The starting design is a 124-residue nanobody aimed at the transcription factor Pcc1 from Galdieria, and it has no clear predicted way of sitting on that target. Every structure and effect on binding here is a computed estimate, and none has been measured.

Target: MESESSTWPCYEEHWVPFASPDLALVALKSIQADPELRPNQVKRILSVQDNSLHVQLYAKDERALRMALQSLQQMIYVVQTAITWFSTDYWKTAA

Starting nanobody: QVQLVESGGGLVQAGGSLRLSCAASERIPSFTPMGWFRQAPGKEREFVAAIFWGSGSTDYADSVKGRFTISRDNNKNTISLQMNSLKPEDTAVYYCAALEFSLSGGRIVPKTHWGQGTQVTVSS

The predicted pose of the binder on its target:
Amino acid sequence: MESESSTWPCYEEHWVPFASPDLALVALKSIQADPELRPNQVKRILSVQDNSLHVQLYAKDERALRMALQSLQQMIYVVQTAITWFSTDYWKTAA
Amino acid sequence: QVQLVESGGGLVQAGGSLRLSCAASERIPSFTPMGWFRQAPGKEREFVAAIFWGSGSTDYADSVKGRFTISRDNNKNTISLQMNSLKPEDTAVYYCAALEFSLSGGRIVPKTHWGQGTQVTVSS
């Protein structure tokens, strides 16, 4: 595989904590099941490490990186909110 | 906007089984949770079971664990609730629900969408 820095010069990584490895895995599978990436502009690698979703983003330029990160942040928020929906405590505030 | 339609309710004797179905009018994103809630006369609506479309991960209320099974069919855009070993206390209107997300003021806002409900009556 060619060098990641020559093809994908922009890079960020993040760790997103969850209450358990099982919940981090739910987040991983949910995000991977739905989103379609632009493979000529962004490479996205997701994995679970302990209680965290590990996110690695490679992009062709800073604009592509920012857009990919923003989209991923929205998906993570949706998944976190959906996980909360499974608990009875969510329904005390939902109307 | 998604519309949810439940079916499969009815009258059944204790110890019996029923299968509820809920059809969604639109494709549901894979990270959307859907589920079943129920409301008995004079009681608050309570959580029964939920499933994520994408992962297939499920959760159940303690009162139904081992007796109820939630499932989904991505191709038919439906979820089902298999209810076994029914008890009189399972008598309720059962509602299908989906957690819809919308953008408001730059923030993603969750909203629960409800079906009209289907009556389940368990006689002794």
């Amino acid at each position: 595989m060619e060098s990641e820095s020559s093809t994908w010069p922009c890079y960020e990584e993040h760790w997103v904590p969850f209450a358990s490895p099982d919940l981090a895995l739910v987040a991983l599978k949910s995000i991977q099941a739905d989103p379609e990436l632009r493979p000529n502009q962004v490479k996205r690698i997701l994995s679970v490490q302990d209680n965290s979703l590990h996110v690695q983003l490679y992009a062709k330029d800073e604009r592509a990186l920012r857009m990919a990160l923003q989209s991923l942040q929205q998906m993570i928020y949706v998944v976190q909110t959906a996980i909360t929906w499974f608990s009875t405590d969510y329904w005390k505030t939902a109307a | 906007q998604v519309q949810l339609v439940e079916s499969g309710g009815g009258l059944v004797q204790a110890g019996g089984s029923l299968r509820l179905s809920c059809a969604a009018s639109e494709r549901i994103p894979s990270f959307t949770p859907m589920g079943w809630f129920r409301q008995a006369p004079g009681k608050e609506r309570e959580f029964v079971a939920a499933i994520f479309w994408g992962s297939g991960s499920t959760d159940y209320a303690d009162s139904v664990k081992g007796r109820f099974t939630i499932s989904r069919d991505n191709n038919k855009n439906t979820i089902s609730l298999q209810m076994n070993s029914l008890k009189p206390e399972d008598t309720a209107v059962y509602y299908c629900a989906a957690l819809e997300f919308s953008l408001s003021g730059g923030r993603i806002v969750p909203k629960t969408h409800w079906g009209q409900g289907t009556q389940v009556t368990v006689s002794s």

Residues are numbered sequentially along each chain, not by an antibody scheme. Every swap is in the binder, and each mutant is made from the running best and compared with it.

## Mutant 1: G35E

Problem: What would you expect G35E, in CDR1, to do to binding?

Solution: Probably weaken it. Neither version docks convincingly, so contacts offer no explanation, though a charged side chain may be hard to fit where glycine had none.

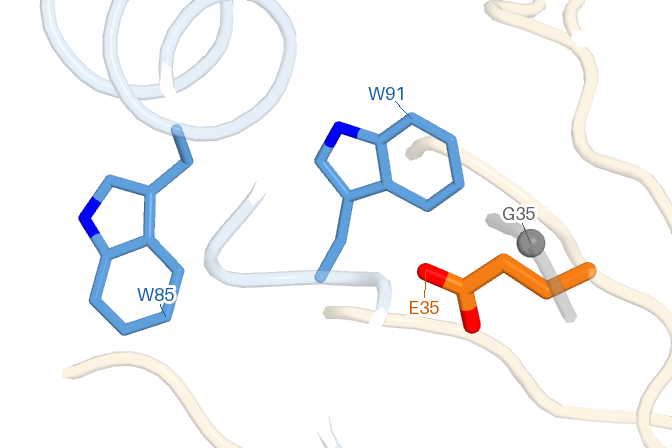
G35E near target W85 and W91, with the old side chain gray, the new one orange and target residues blue. Dashes in these pictures mark polar contacts in a single prediction; a bond that most other predictions lack is treated as absent in the text.

## Mutant 2: I108S

Problem: Estimate whether I108S, in CDR3, improves, impairs or maintains binding.

Solution: It likely impairs it. A hydrophobic side chain becomes small and polar, but without a reliable pose we cannot name a lost contact.

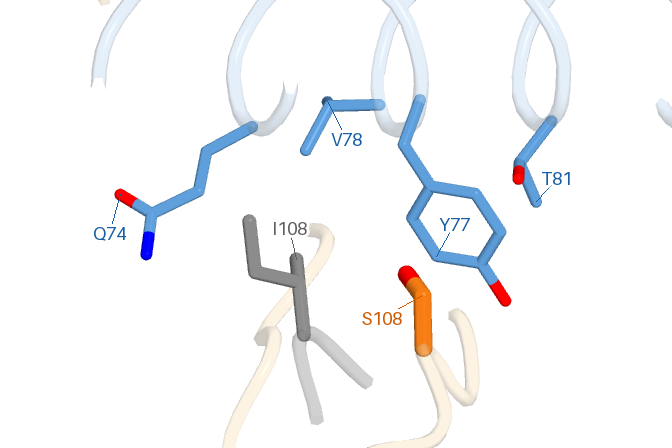
I108S near target Q74, Y77, V78 and T81.

## Mutant 3: F101Y+I108V

Problem: Does F101Y+I108V, both in CDR3, favour or disfavour binding?

Solution: Neither, by prediction. Both swaps are conservative, and the binder's placement stays uncertain. We keep the starting design.

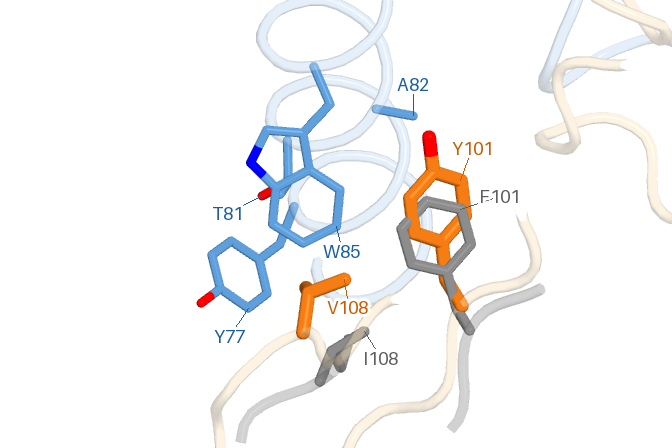
F101Y+I108V near target Y77, T81, A82 and W85, with the old binder laid onto the new pose.

## Mutant 4: F52Q+P110A

Problem: Is it true that F52Q+P110A would leave binding unaffected?

Solution: No, predicted binding drops. CDR2 loses an aromatic ring and CDR3 a rigid proline. Neither design settles on the target, and we cannot separate the two effects.

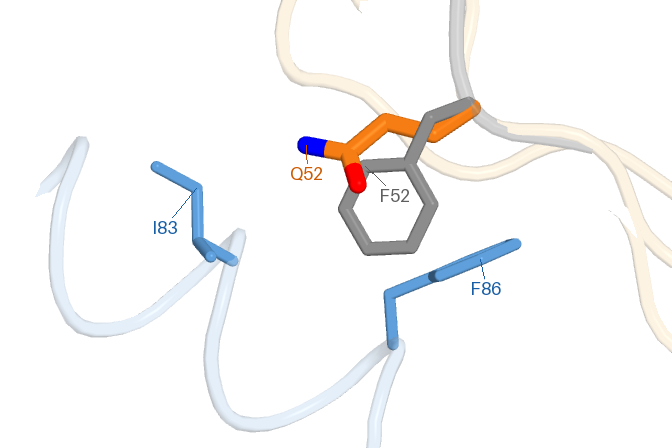
F52Q near target I83 and F86, with the old binder laid onto the new pose.

## Mutant 5: R27H+S30M

Problem: What do you expect from R27H+S30M, both in CDR1?

Solution: Probably much stronger binding, and this becomes the running best. A well-defined pose appears, with binder M30 against target K29 and H27 making no lasting contact. Methionine plausibly suits the hydrocarbon stem of lysine, but this mutant alone cannot divide the credit.

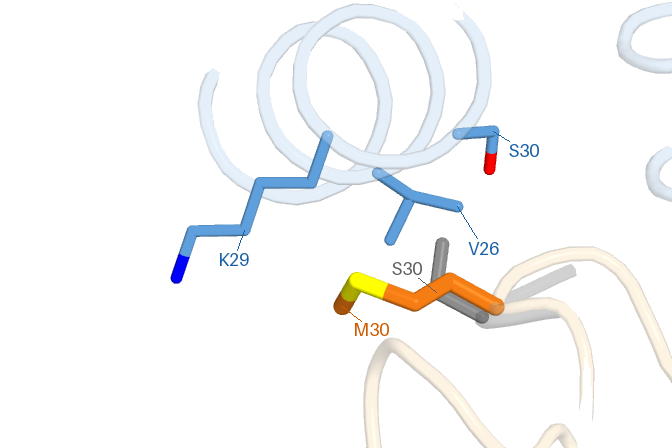
S30M near target V26, K29 and S30, with the old binder laid onto the new pose.

## Mutant 6: F101L

Problem: Will F101L, in CDR3, improve, impair or maintain binding?

Solution: It likely impairs it. Leucine meets target A82 and W85 just as phenylalanine does, and binder A50 gains contact with target F86. The partners alone don't explain the loss; perhaps a flat ring covers the tryptophan better.

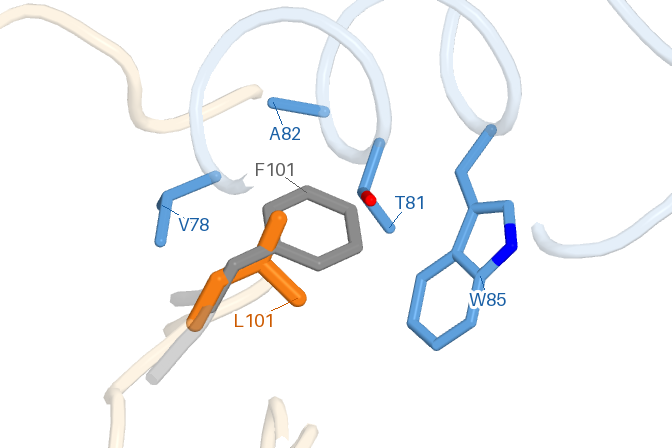
F101L near target V78, T81, A82 and W85.

## Mutant 7: F31Y

Problem: Comment on whether F31Y, in CDR1, favours or disfavours binding.

Solution: It favours binding in the prediction, and we carry it forward. Both rings rest on target S30, V78, V79 and A82, while binder D59 now leans on target K92. The added hydroxyl may suit the partly polar edge of this patch, though no new hydrogen bond supports that idea.

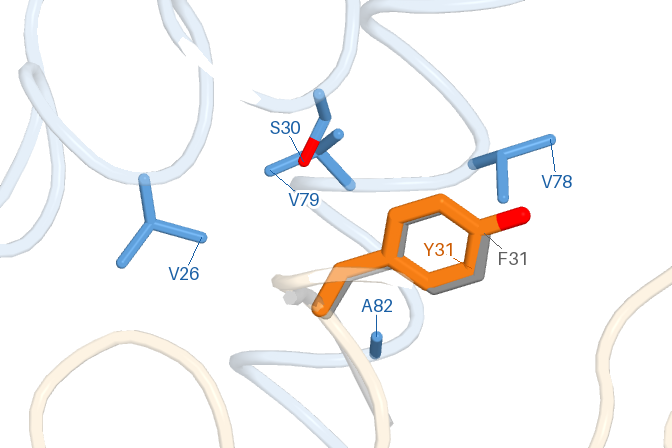
F31Y near target V26, S30, V78, V79 and A82.

## Mutant 8: T112S

Problem: Would T112S, in CDR3, leave binding unaffected?

Solution: No, it is expected to drop. Threonine hydrogen-bonds to target W91, whereas serine holds no steady contact. Both have a hydroxyl, so threonine's methyl may help to orient it.

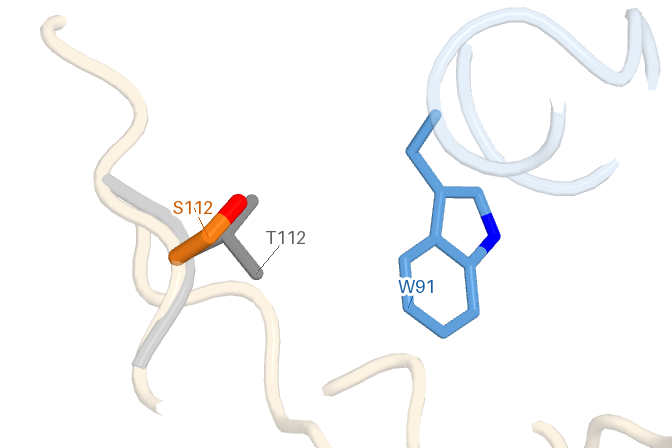
T112S near target W91.

## Mutant 9: G54A

Problem: What, if anything, would G54A in CDR2 do to binding?

Solution: Probably weaken it severely. Glycine only grazes target V26, yet with alanine the pose becomes uncertain. There may be no room for a methyl, or the loop may need a backbone shape that glycine adopts more easily.

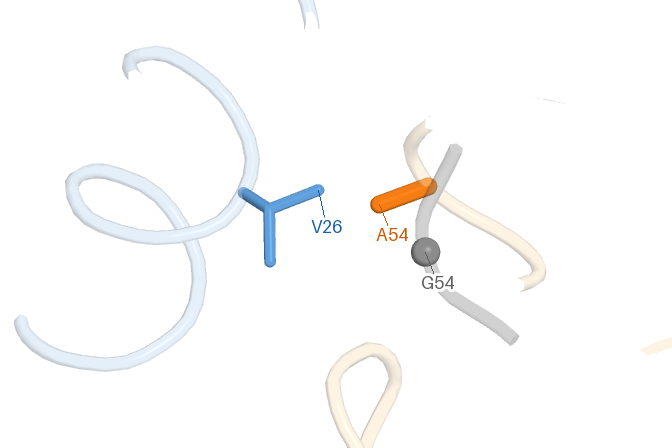
G54A near target V26, with the mutant laid onto the earlier pose.

## Mutant 10: M30S

Problem: Estimate the effect of M30S, in CDR1, on binding.

Solution: It likely impairs it greatly. Methionine lies against target K29; with serine restored, the binder has no dependable placement, even with H27 and Y31 present. This isolates M30 as important, presumably for its nonpolar reach.

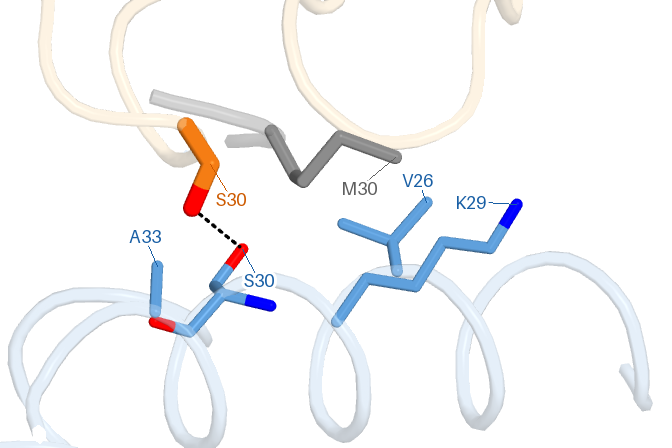
M30S near target V26, K29, S30 and A33.

## Mutant 11: A50P

Problem: Is A50P, in CDR2, favourable or unfavourable for binding?

Solution: Strongly unfavourable, as modelled. Alanine just brushes target F86, W91 and K92, and the proline version no longer docks convincingly. Proline lacks a backbone NH and may distort the strand supporting CDR2.

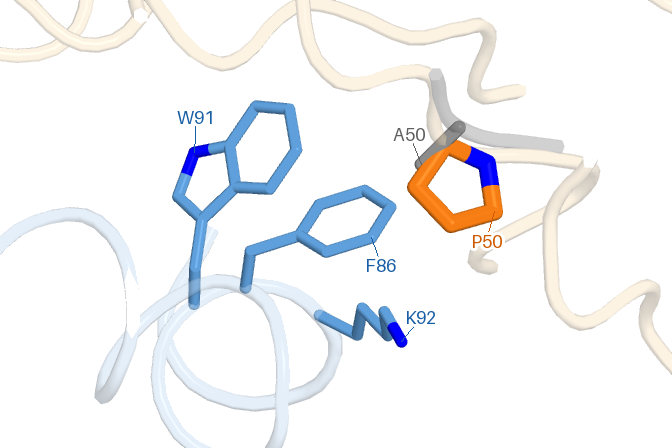
A50P near target F86, W91 and K92, with the mutant laid onto the earlier pose.

## Mutant 12: P33T

Problem: Is it true that binding is indifferent to P33T, in CDR1?

Solution: No, predicted binding rises, and this is our new running best. Threonine keeps proline's partners, target F86 and W91. Elsewhere, binder F47 gains contact with W91, binder F37 and D59 stop packing against target K92, and D59 nears the like-charged target D89. Binder T112 loses its hydrogen bond to W91, so that bond appears dispensable here. This mixed exchange gives no clear cause; a more flexible backbone may let the binder settle better.

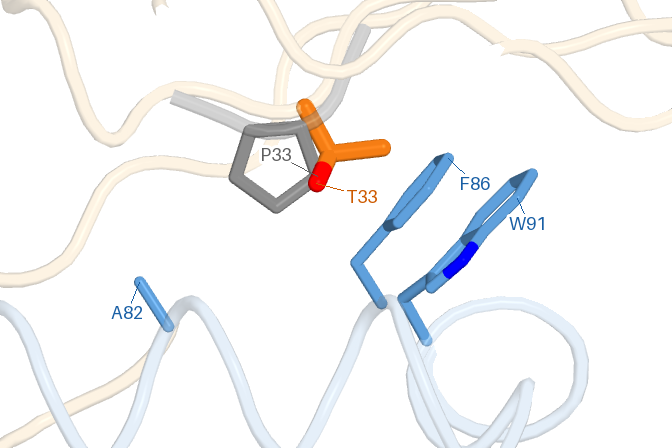
P33T near target A82, F86 and W91.

## Mutant 13: I108V

Problem: What would you expect of I108V by itself, in CDR3?

Solution: Probably little change in binding, so we keep isoleucine. Both side chains touch target Y77, V78 and T81. Given the earlier setback with serine, hydrophobic character may matter more here than one extra carbon.

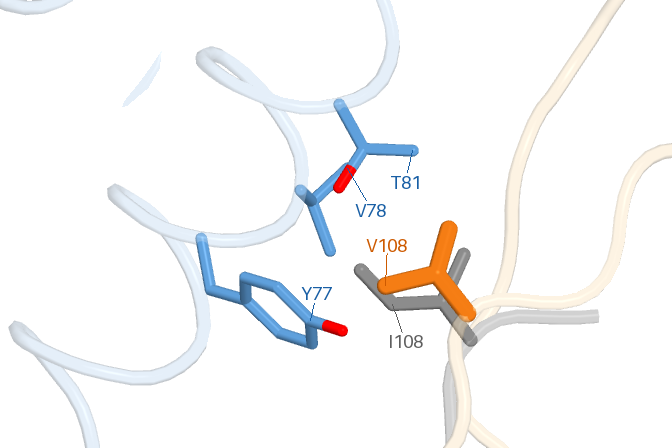
I108V near target Y77, V78 and T81.

## Mutant 14: L99F

Problem: Does L99F, in CDR3, improve, impair or maintain binding?

Solution: It likely impairs it. Leucine touches both target W85 and W91, while phenylalanine keeps only W91. The larger, stiffer ring seems less able to fit against both tryptophans at once.

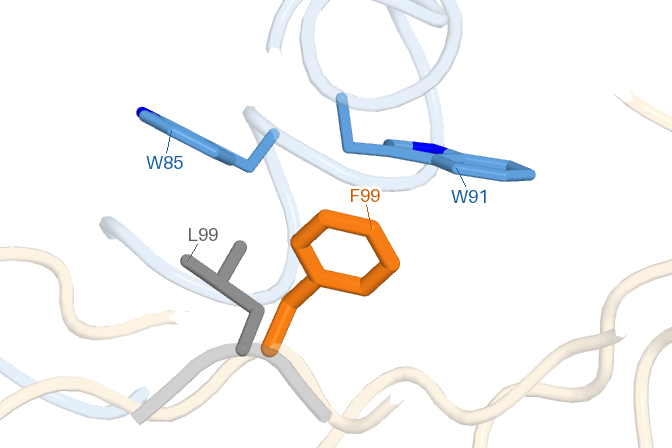
L99F near target W85 and W91.

## Mutant 15: F52V

Problem: Comment on how F52V, in CDR2, affects binding.

Solution: It is predicted to disfavour binding heavily. Phenylalanine spans a hydrophobic patch of target L23, V26, A82, I83 and F86; with valine, no reliable pose remains. Valine is nonpolar too, but probably too short to reach in.

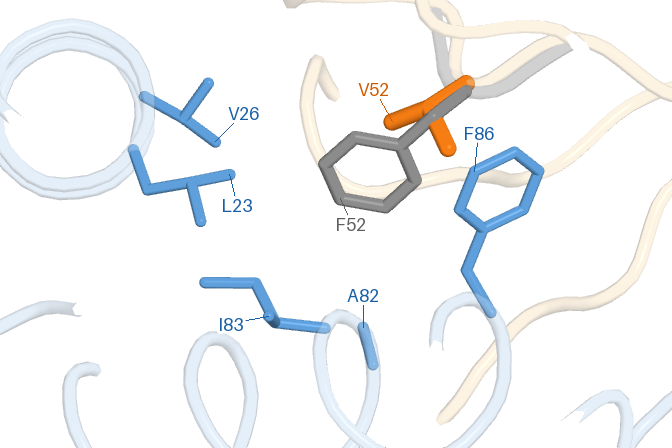
F52V near target L23, V26, A82, I83 and F86, with the mutant laid onto the earlier pose.

## Mutant 16: F52L

Problem: Would binding be unaffected by F52L, at the same position?

Solution: Yes, essentially unaffected in the prediction, and we keep phenylalanine. Of the ring's partners, leucine retains only target F86. Meanwhile binder M30 gains contact with target S30, and binder Y31 trades its packing on that serine for a backbone hydrogen bond. These shifts may compensate, and leucine's extra length over valine may be enough to hold the pose.

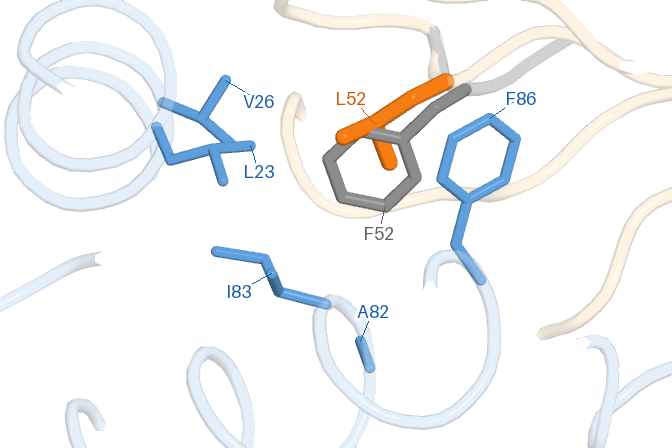
F52L near target L23, V26, A82, I83 and F86.

## Mutant 17: A50L+F101S

Problem: What would A50L in CDR2, together with F101S in CDR3, do to binding?

Solution: Probably weaken it sharply, and the binder sits differently. Position 50 moves from target W91 to F86. Position 101 gives up target A82 and W85 and hydrogen-bonds to the backbone of target Q74. Added bulk at one site, the lost ring at the other, or both could be responsible.

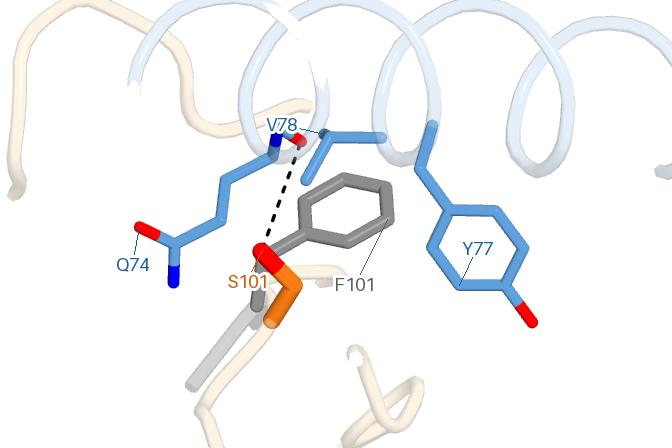
F101S near target Q74, Y77 and V78, with the old binder laid onto the new pose.

## What the target wants

The best design overall is mutant 12, carrying R27H+S30M+F31Y+P33T. It has a confidently modelled interface and far better predicted binding than the start.

Final nanobody: QVQLVESGGGLVQAGGSLRLSCAASEHIPMYTTMGWFRQAPGKEREFVAAIFWGSGSTDYADSVKGRFTISRDNNKNTISLQMNSLKPEDTAVYYCAALEFSLSGGRIVPKTHWGQGTQVTVSS

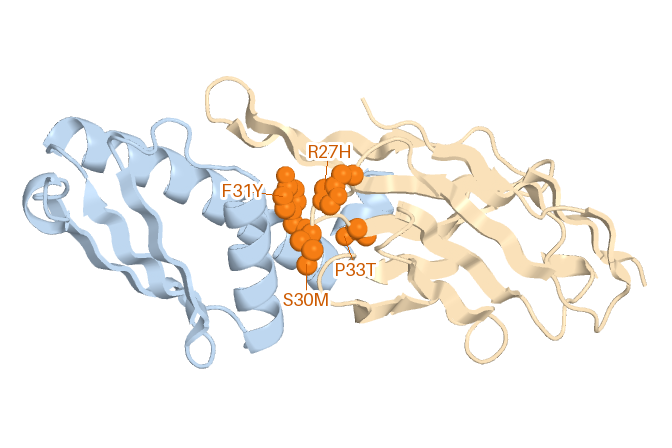
The whole final complex, with the target pale blue, the binder pale orange and the side chains that differ from the start as orange spheres.

The predictions favour a mostly nonpolar grip on the target's helices. In CDR1, they favour methionine at 30 against target K29, tyrosine at 31 over target S30, V78, V79 and A82, and threonine at 33 against target F86 and W91. In CDR2, position 52 suits a sizeable hydrophobe, phenylalanine or leucine, beside target F86, with alanine kept at 50 and glycine at 54.

In CDR3, they favour leucine at 99 against target W85 and W91, phenylalanine at 101 against target A82 and W85, and isoleucine or valine at 108 against target Y77, V78 and T81. Binder L103 and P110 and framework F37, F47 and W114 extend the nonpolar contact, and binder D59 forms a salt bridge with target K92, though none of these is varied alone.

The modelled results argue against serine at 30, valine at 52, proline at 50 and even alanine at 54, and less strongly against phenylalanine at 99, leucine at 101 and serine at 112. Glutamate at 35 and serine at 108 also fare poorly, though only in designs whose pose is uncertain.